# Antibody Variants Against a Bacterial Repeat Domain-Containing Protein

The target was a bacterial repeat domain-containing protein from a Deltaproteobacteria bacterium.

Target sequence: MVVSITVIGAGAVRVPALNSTCHGSCSFPVAPGSIIRLDVADDVPTSFAGWSGACAGTGVCDLVVRERVSVAATFAPSPNG

Starting antibody Fv, numbered sequentially along each chain: VH: QVQLVQSGAEVKKPGSSVKVSCKASGGTFDNYLISWVRQAPGQGLEWMGWIVPIVGKTNYAQKFQGRVIITADESSNTAYMELNSLKSEDTAVYYCAKDLDNNNPDDPASSTNAFAIWGQGTMVTVSS VL: DIVLTQTPLSLPVSLGDQASISCRSSQSLLLKGWGNFLHWYLQKPGQSPKLLIYKASNRASGVPDRFSGSGSGTDFTLKISRVEAEDLGVYFCSQDYNVFSYTFGAGTKLELK

Predicted starting complex, target first:
Amino acid sequence: MVVSITVIGAGAVRVPALNSTCHGSCSFPVAPGSIIRLDVADDVPTSFAGWSGACAGTGVCDLVVRERVSVAATFAPSPNG
Amino acid sequence: QVQLVQSGAEVKKPGSSVKVSCKASGGTFDNYLISWVRQAPGQGLEWMGWIVPIVGKTNYAQKFQGRVIITADESSNTAYMELNSLKSEDTAVYYCAKDLDNNNPDDPASSTNAFAIWGQGTMVTVSS
Amino acid sequence: DIVLTQTPLSLPVSLGDQASISCRSSQSLLLKGWGNFLHWYLQKPGQSPKLLIYKASNRASGVPDRFSGSGSGTDFTLKISRVEAEDLGVYFCSQDYNVFSYTFGAGTKLELK
């Protein structure tokens, strides 16, 4: 199965289980039923504006991959910057 | 190389709506962002909004909020832009554009949403 | 919105001249470690825009090395070392620093004297 990630803006998504980081468009093949955490990289210069697709909100994104999964992460300059 | 092919020119009356299509071919319609940009005759470029087709996430320029609807059909590699309540000042060439495919984990400084590939444009004329 | 101001709006040249086009941003487009979120496009007569330079100084694929971009923060420059006929058209700068509001400069028309 495939986890597809799209990063919008200056930011990154970490995939700790794979020791991988995504700065743009990326895909990861995983075994069906895999439990995958997506996290925001902590050294990005922007504010995380949230998840879209298989995750929502601004918290941690946890996935059980039973089928193809698509997630987008949006980063924008800080509102106070 | 991905190509973006748009639907043909349209002539519309004020108060009506238009829906322009943008089909991607020659590559995968996976993890990329599609923007719509318009250009009135003799004028500059104006961004209208974007969509991430694989998740359906949209964002609209404030000027067009409430009048524009951007959608995508991932299975056919086609994005759509619908502009409602047309006025004569909406007469323009409408472009779709795909962002730069630049996921390089070794070079985050190359990450950008610059418009790397543009459709041929669709002339929409709004007249009585 | 981030305002991009291009100067000049019209640039008459002879073939073989060096040309220089300025783009000034109402706020810094630099994110430390990520570069400058300023891009340049050329729109030839009757054609769609084409990406020339991304992130202030990186040439897009297939763009001749006579095109160069420079600058940082708020002030950016596009240079053409030797203008050729195929370089004529309108040059736009743009920013994607704010992903919720992409903006363009008004354009600079490069034309023969």
């Amino acid at each position: 199965m495939v986890v597809s990630i799209t990063v919008i803006g200056a930011g990154a998504v970490r995939v700790p289980a794979l020791n991988s980081t995504c700065h743009g468009s990326c895909s990861f093949p995983v075994a069906p039923g895999s439990i995958i955490r997506l996290d925001v990289a902590d050294d990005v210069p922007t504010s995380f504006a949230g998840w879209s697709g298989a995750c929502a909100g601004t918290g941690v994104c946890d996935l059980v991959v039973r089928e193809r999964v698509s997630v987008a992460a949006t980063f924008a300059p800080s509102p106070n910057g | 190389q991905v190509q973006l092919v748009q639907s043909g020119a349209e002539v519309k009356k004020p108060g009506s709506s238009v829906k322009v299509s943008c089909k991607a071919s020659g590559g995968t319609f996976d993890n990329y962002l599609i923007s719509w940009v318009r250009q009135a005759p003799g004028q500059g470029l104006e961004w209208m909004g974007w969509i991430v087709p694989i998740v359906g996430k949209t964002n609209y320029a404030q000027k067009f909020q409430g009048r524009v609807i951007i959608t995508a059909d991932e299975s056919s590699n086609t994005a759509y832009m619908e502009l409602n309540s047309l006025k004569s000042e909406d007469t323009a060439v409408y472009y779709c554009a795909k962002d730069l495919d630049n996921n390089n984990p070794d070079d985050p400084a190359s990450s950008t949403n610059a418009f790397a590939i543009w459709g041929q444009g669709t002339m929409v004329t709004v007249s009585s | 919105d981030i305002v991009l101001t291009q100067t000049p709006l019209s640039l008459p040249v002879s073939l073989g001249d060096q040309a220089s086009i300025s783009c000034r941003s109402s706020q810094s487009l630099l994110l430390k470690g990520w570069g400058n979120f300023l891009h340049w496009y050329l729109q030839k007569p009757g054609q769609s825009p084409k990406l020339l330079i991304y992130k202030a100084s990186n040439r897009a694929s297939g763009v001749p090395d006579r095109f160069s971009g420079s600058g940082s923060g708020t002030d950016f420059t596009l240079k053409i070392s030797r203008v050729e006929a195929e370089d004529l058209g309108v040059y736009f700068c743009s920013q994607d620093y704010n992903v919720f509001s992409y903006t363009f400069g008004a354009g600079t028309k490069l034309e023969l004297k």

All structures here were modeled, and every statement about binding is a prediction drawn from those models, not a measurement.

1. Light-chain L31->Y, in CDR-L1, was predicted to strengthen binding relative to the starting design. The leucine had rested against target P45 alone, whereas the tyrosine also reached target A10 and T46, spanning two loops. A broad aromatic ring suits the small, partly nonpolar surfaces of alanine, proline and threonine, and this wider coverage probably explained the gain. In CDR-L3, light-chain N98 also came against target P77, and light-chain F100 against target A49. The variant became the current lead.

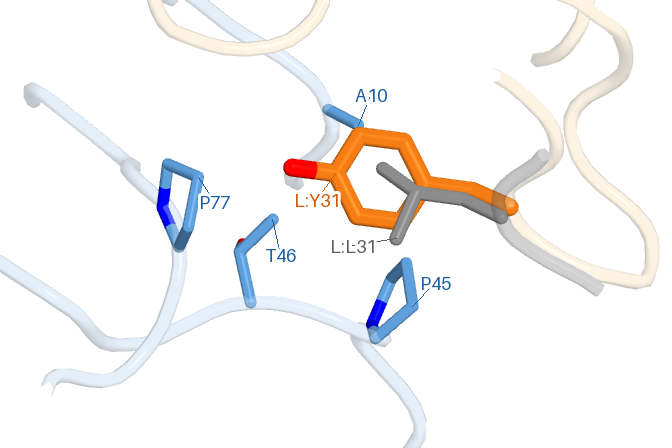
Light-chain L31->Y is shown with target A10, P45, T46 and P77, with the old side chain gray, the new one orange and target residues blue, as in all the close-ups. The close-ups each come from a single predicted structure, whose polar contacts are dashed; the description keeps to bonds found in a majority of the models.

2. With light-chain F37->L, also in CDR-L1, the design ranked far lower than the current lead. The phenylalanine had lain against target A10, and without it the antibody could not be placed reliably on the target. Leucine is hydrophobic too, but it is shorter and lacks a flat face. The ring may have been needed to reach the small alanine or to support the surrounding loop. F37 was retained.

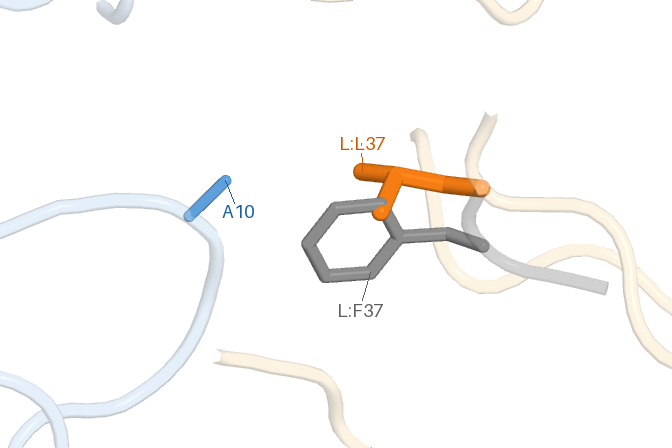
Light-chain F37->L is shown beside target A10.

3. Heavy-chain K57->A, in CDR-H2, left the ranking essentially unchanged. The lysine had leaned on target S52, which the alanine only grazed. Since removing both the charge and most of the side chain made little difference, that contact appeared to contribute little. The current lead kept its lysine.

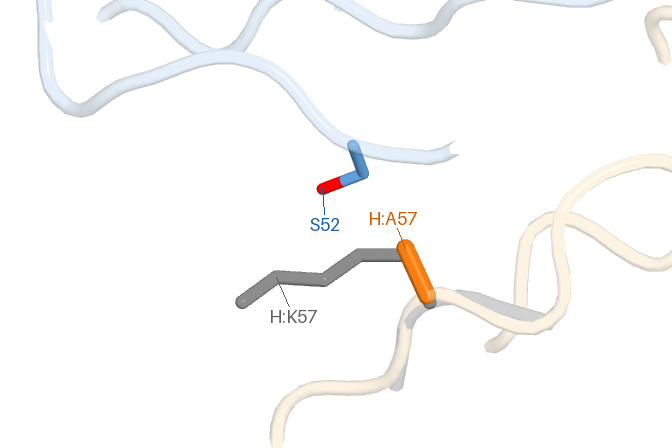
Heavy-chain K57->A is shown beside target S52.

4. The CDR-H1 pair heavy-chain D30->K + L33->I was predicted to stabilize the complex. Heavy-chain D30 had formed a salt bridge with target R68 in the starting model, but it had no persistent partner in the current lead, and neither did the lysine that replaced it. Isoleucine kept the leucine's contact with target I8 and added target T6, perhaps because branching close to the backbone fitted this strand better. Heavy-chain N31 gained target I5, while light-chain F100 lost target A49. The contacts pointed toward the isoleucine, but neither mutation was tested alone. Both were carried forward.

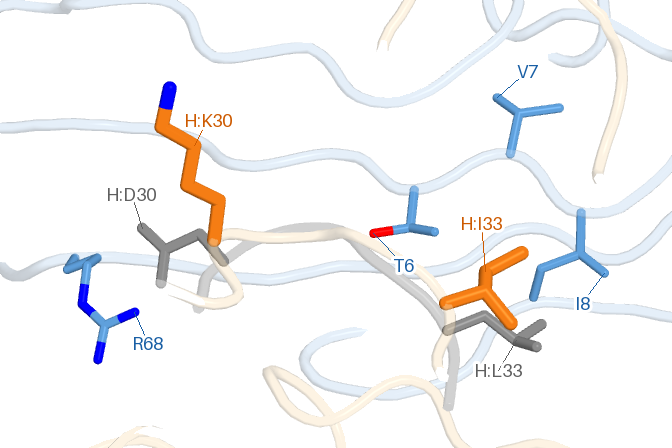
Heavy-chain D30->K + L33->I is shown with target T6, V7, I8 and R68.

5. Heavy-chain S111->R, in CDR-H3, was expected to give a weaker binder. The serine had made a hydrogen bond to the backbone of target G9. Arginine bonded instead to the backbone of target V7 and to target S25, and lay along target H23 and G24. Meanwhile, heavy-chain N31 lost its hold on target I5, heavy-chain I33 lost target T6, and heavy-chain K30 came close to the like-charged target R68. Heavy-chain V55 did gain target A72, but the long side chain seemed to have made its contacts at the expense of CDR-H1. The mutation was dropped.

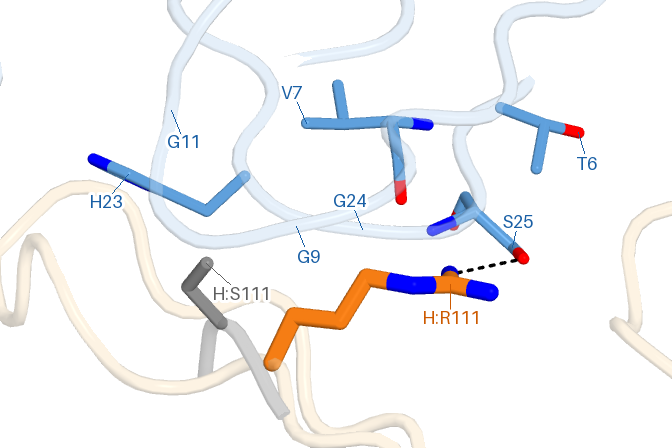
Heavy-chain S111->R is shown with target V7, G9, H23, G24 and S25.

6. Heavy-chain N31->S, in CDR-H1, was predicted to weaken binding. The asparagine had touched target S4, I5 and S25 and hydrogen-bonded to the backbone of target I5 and C26, while its own backbone bonded to target T6 and S25. Serine kept only a contact and hydrogen bond with target T6. Heavy-chain I33 also lost target T6, although heavy-chain V55 gained target A72. An amide can donate and accept hydrogen bonds at a greater reach than a serine hydroxyl, and in this setting it probably helped tie the two target strands to the antibody. The current lead was unchanged.

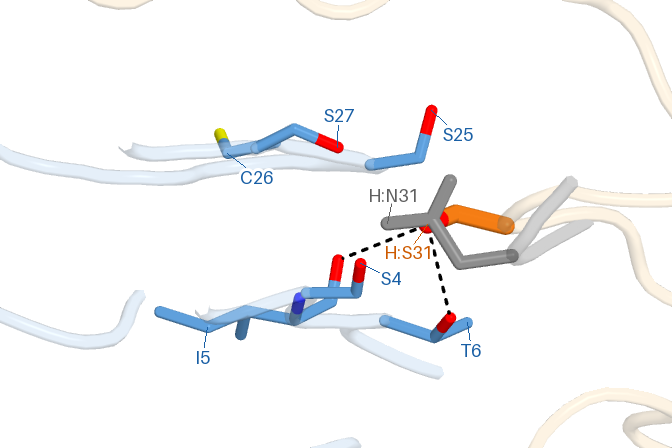
Heavy-chain N31->S is shown with target S4, I5, T6, S25 and C26.

7. The combination heavy-chain P108->G + heavy-chain N113->S + light-chain Y31->T ranked far lower. In CDR-H3, the proline had only brushed target H23, and the asparagine had bonded to the backbone of target G9. The CDR-L1 tyrosine had covered target A10, P45 and T46. No dependable binding arrangement emerged for the variant. Glycine could have loosened the loop, serine could have fallen short of its partner, and threonine lacked the ring favored in variant 1. These effects could not be separated, and none of the mutations was kept.

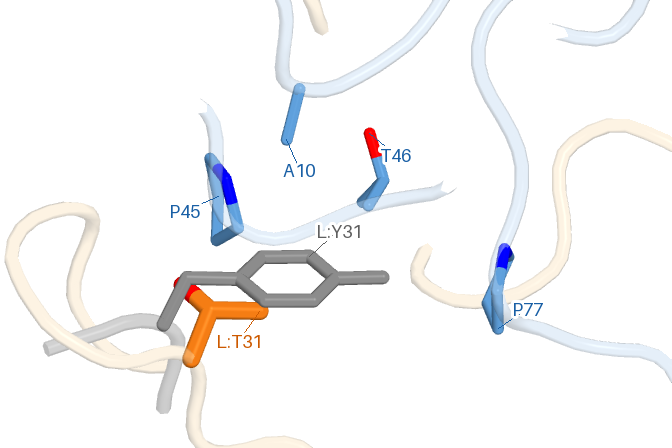
Light-chain Y31->T is shown with target A10, P45, T46 and P77.

8. Heavy-chain P105->V, in CDR-H3, ranked about level with the current lead. The proline had sat against target T21, with its backbone hydrogen-bonded to target H23. Valine made only glancing contact with target T21, H23 and C26. The looser contacts did not explain the unchanged outcome, though another small nonpolar residue was evidently tolerated. Proline stayed.

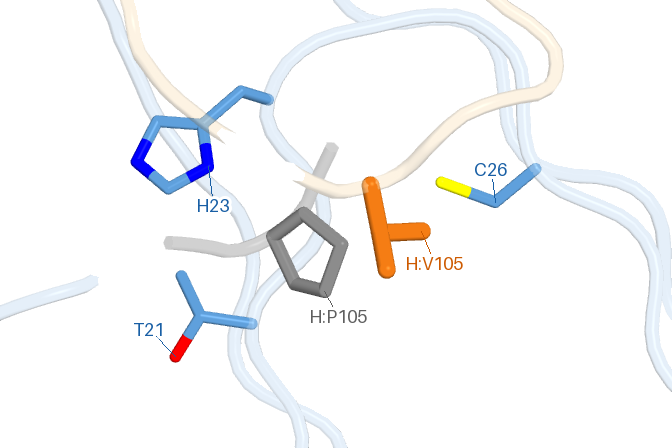
Heavy-chain P105->V is shown with target T21, H23 and C26.

9. Heavy-chain N31->S + heavy-chain T112->K + light-chain W34->Y produced a variant expected to be a stronger binder. The CDR-H1 serine gave up the asparagine's network and merely skimmed target S25. In CDR-H3, where the threonine had had no lasting contact, lysine stretched along target T6, G24 and S25 and hydrogen-bonded to the last of these. In CDR-L1, tyrosine lost the tryptophan's contact with target V44 but kept target A10, G11, H23 and P45, and added a hydrogen bond to that histidine. Heavy-chain V55 gained target A72 and heavy-chain P105 gained target C26, while heavy-chain N113 lost its bond to target G9. Because N31->S alone had ranked lower, its companions presumably outweighed or removed its cost, with the lysine possibly taking over around target S25. All three mutations entered the current lead.

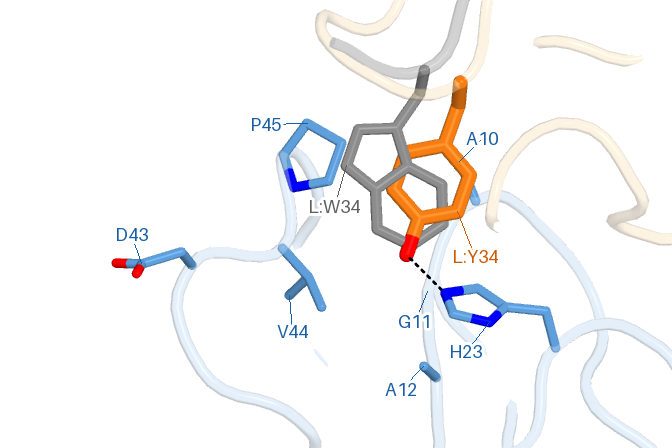
Light-chain W34->Y is shown with target A10, G11, H23, V44 and P45.

10. Heavy-chain V55->N, in CDR-H2, was predicted to destabilize the complex greatly. The valine had nestled among target S52, G53, S70, V71 and A72, and the variant yielded no trustworthy model of the complex. These mostly small residues offer a shallow surface suited to a compact nonpolar group. An amide of similar size would probably have had to shed water there without finding adequate hydrogen-bond partners. Valine was retained.

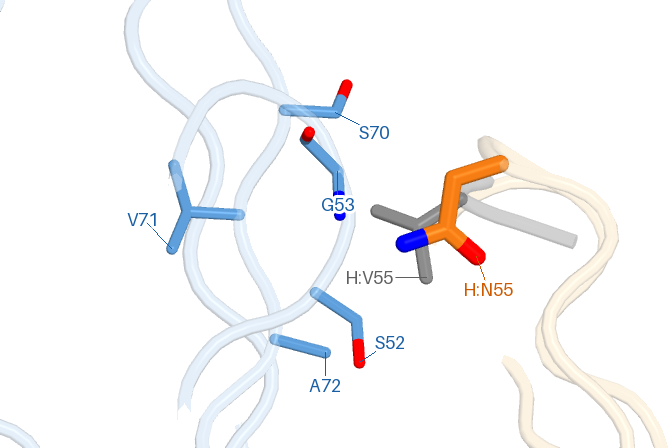
Heavy-chain V55->N, laid onto the earlier design's pose, is shown with target S52, G53, S70, V71 and A72.

11. The CDR-L3 variant light-chain Y97->F + N98->F ranked lower. Both original residues had rested on target P77. Light-chain F98 kept that contact, but light-chain F97 scarcely reached the proline. Aromatic rings often pair well with proline, yet the extra ring brought no new partner, and the pair removed a hydroxyl and an amide that may have been useful beside this loop. Which loss mattered was unresolved, and both mutations were set aside.

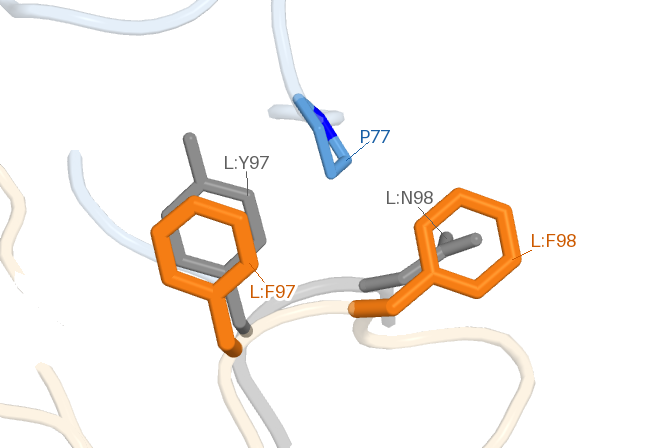
Light-chain Y97->F + N98->F is shown around target P77.

12. Light-chain Y34->N was expected to make a much weaker binder. The tyrosine had covered target A10, G11, H23 and P45 and hydrogen-bonded to the histidine, whereas asparagine reached only target A10. Light-chain Y31 also traded target P45 for target P77, which light-chain N98 lost. A short polar side chain apparently could not bridge these target loops, and its neighbors rearranged. Tyrosine remained in the current lead.

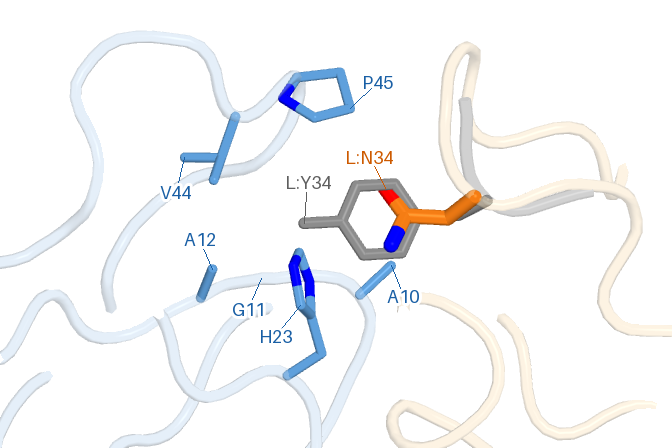
Light-chain Y34->N is shown with target A10, G11, H23 and P45.

13. Light-chain Y34->D likewise ranked far lower. In place of the tyrosine's contacts with target A10, G11, H23 and P45, the modeling found no convincing way to dock the antibody. Aspartate is as short as asparagine and would also bring a negative charge against a largely uncharged surface. The two results together suggested that polarity could not substitute for the ring's size. The mutation was not kept.

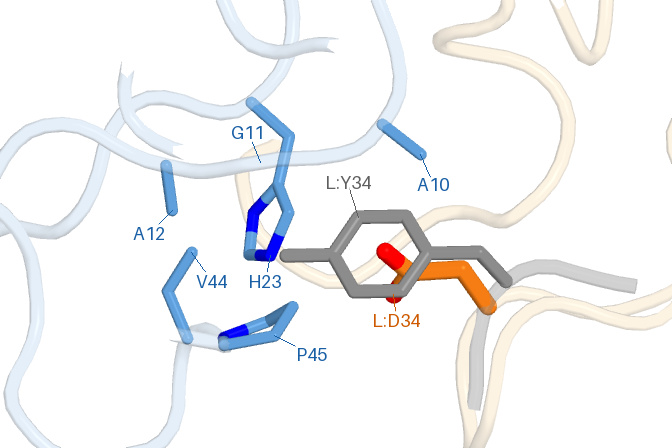
Light-chain Y34->D is shown with target A10, G11, H23 and P45.

14. For heavy-chain K57->W, binding was predicted to weaken sharply. The lysine had touched only target S52, and with tryptophan the position of the antibody became uncertain. Alanine had been tolerated in variant 3, so loss of the lysine was an unlikely cause. More plausibly, the rigid indole was too bulky for a space that a flexible or small side chain could occupy. Lysine was retained.

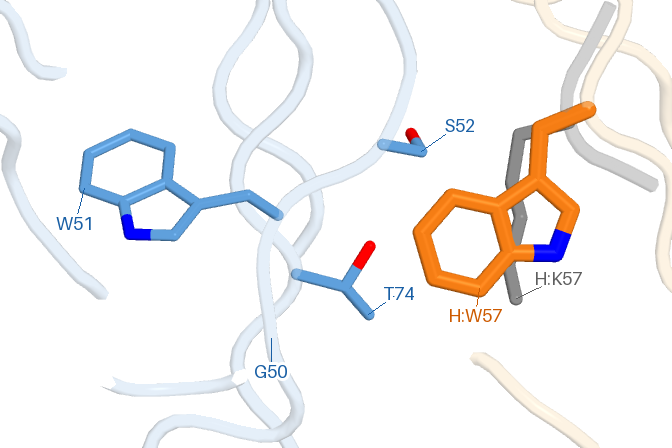
Heavy-chain K57->W is shown with target G50, W51, S52 and T74.

15. The CDR-H3 pair heavy-chain D106->G + S111->K was predicted to destabilize the complex. Aspartate and glycine alike made only marginal contact with target T21 and H23. The serine had by now only grazed target G9, H23 and G24, whereas lysine lay against target G9 and bonded to the backbone of target V7, G9 and H23. Light-chain Y34 also gained a bond to the backbone of target G11. These additions did not account for the decline. Burying a charge may have been costly, consistent with the arginine in variant 5, or glycine may have made the loop too flexible. Neither mutation was carried forward.

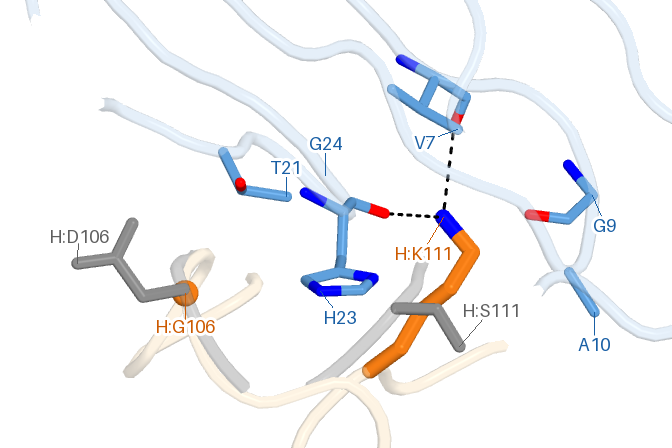
Heavy-chain D106->G + S111->K is shown with target V7, G9, T21, H23 and G24.

16. Light-chain F100->W, in CDR-L3, ranked higher than the current lead. Tryptophan preserved the phenylalanine's contacts with target T74 and A76 and extended to target A49 on a neighboring strand. The short side chains of this patch probably left room for the larger ring to bury more surface, unlike the site facing heavy-chain position 57. This variant became the current lead.

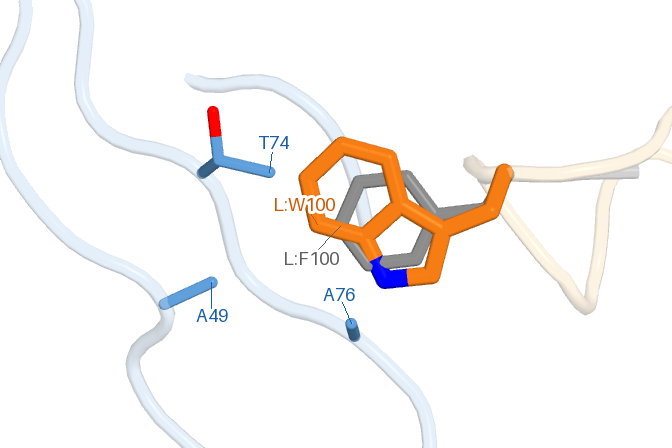
Light-chain F100->W is shown with target A49, T74 and A76.

17. Light-chain Y31->L + Y34->W, which restored the starting CDR-L1 residues, was expected to be a far weaker binder. Leucine kept target P45 but lost target A10 and T46. Tryptophan covered the same residues as the tyrosine but made no hydrogen bond to target H23. Heavy-chain N102 also lost its bonds to the backbone of target H23 and S25, and light-chain N98 lost target P77. The result agreed with variant 1 and suggested that the tyrosines helped seat neighboring loops, although their separate shares were unknown. Both tyrosines were kept.

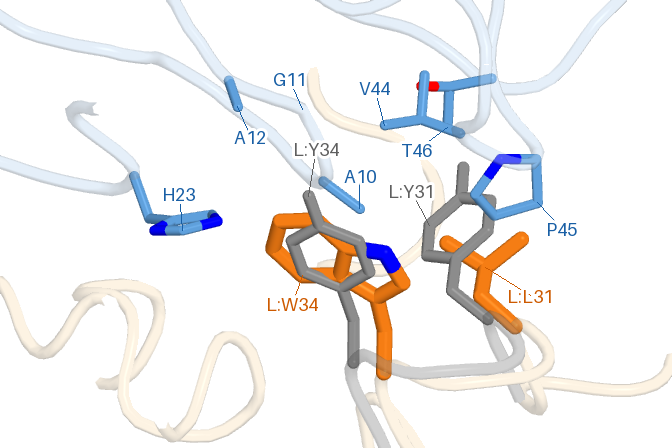
Light-chain Y31->L + Y34->W is shown with target A10, G11, H23, P45 and T46.

The best design overall was variant 16, which ranked far higher than the starting design and had a confidently modeled interface. It carried heavy-chain D30->K + N31->S + L33->I + T112->K and light-chain L31->Y + W34->Y + F100->W.

Final sequence: VH: QVQLVQSGAEVKKPGSSVKVSCKASGGTFKSYIISWVRQAPGQGLEWMGWIVPIVGKTNYAQKFQGRVIITADESSNTAYMELNSLKSEDTAVYYCAKDLDNNNPDDPASSKNAFAIWGQGTMVTVSS VL: DIVLTQTPLSLPVSLGDQASISCRSSQSLLYKGYGNFLHWYLQKPGQSPKLLIYKASNRASGVPDRFSGSGSGTDFTLKISRVEAEDLGVYFCSQDYNVWSYTFGAGTKLELK

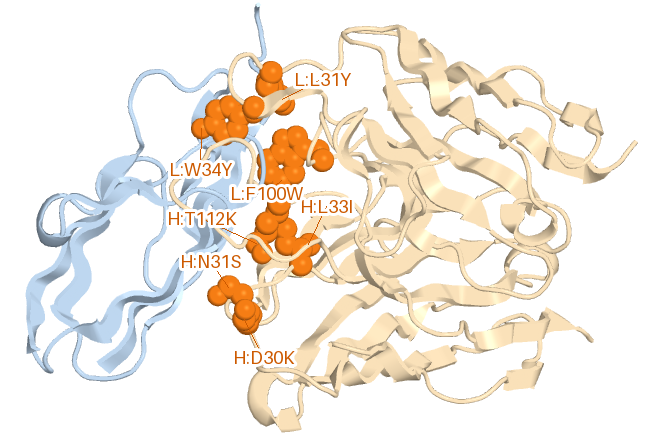
The whole final complex is shown with the target pale blue, the antibody pale orange and the side chains that differ from the start as orange spheres.

For this target, the predictions favored aromatic light-chain residues spread over small side chains and loops. These were Y31 across target A10, P45 and T46, Y34 against the same region with a hydrogen bond to target H23, F37 at target A10, and W100 over target A49, T74 and A76. Light-chain Y97 and N98 were best left as they were beside target P77.

On the heavy chain, the favored design placed nonpolar I33, W50 and V52 around target I8, and a compact valine at position 55 on the patch spanning target S52, G53 and S70 to A72. Heavy-chain N102 and P105 hydrogen-bonded to the backbone around target H23, and framework E74 formed a salt bridge with target R68. Heavy-chain K30, S31 and K112 arrived only in combinations and were not among the final model's main contacts, so their individual value remained uncertain.

The predictions argued against replacing the CDR-L1 rings with smaller side chains, and against an amide at heavy-chain position 55 or a bulky ring at heavy-chain position 57. Both variants with a long basic residue at heavy-chain position 111 also ranked lower despite new hydrogen bonds. Larger side chains were favored chiefly where they widened a contact while preserving those already present.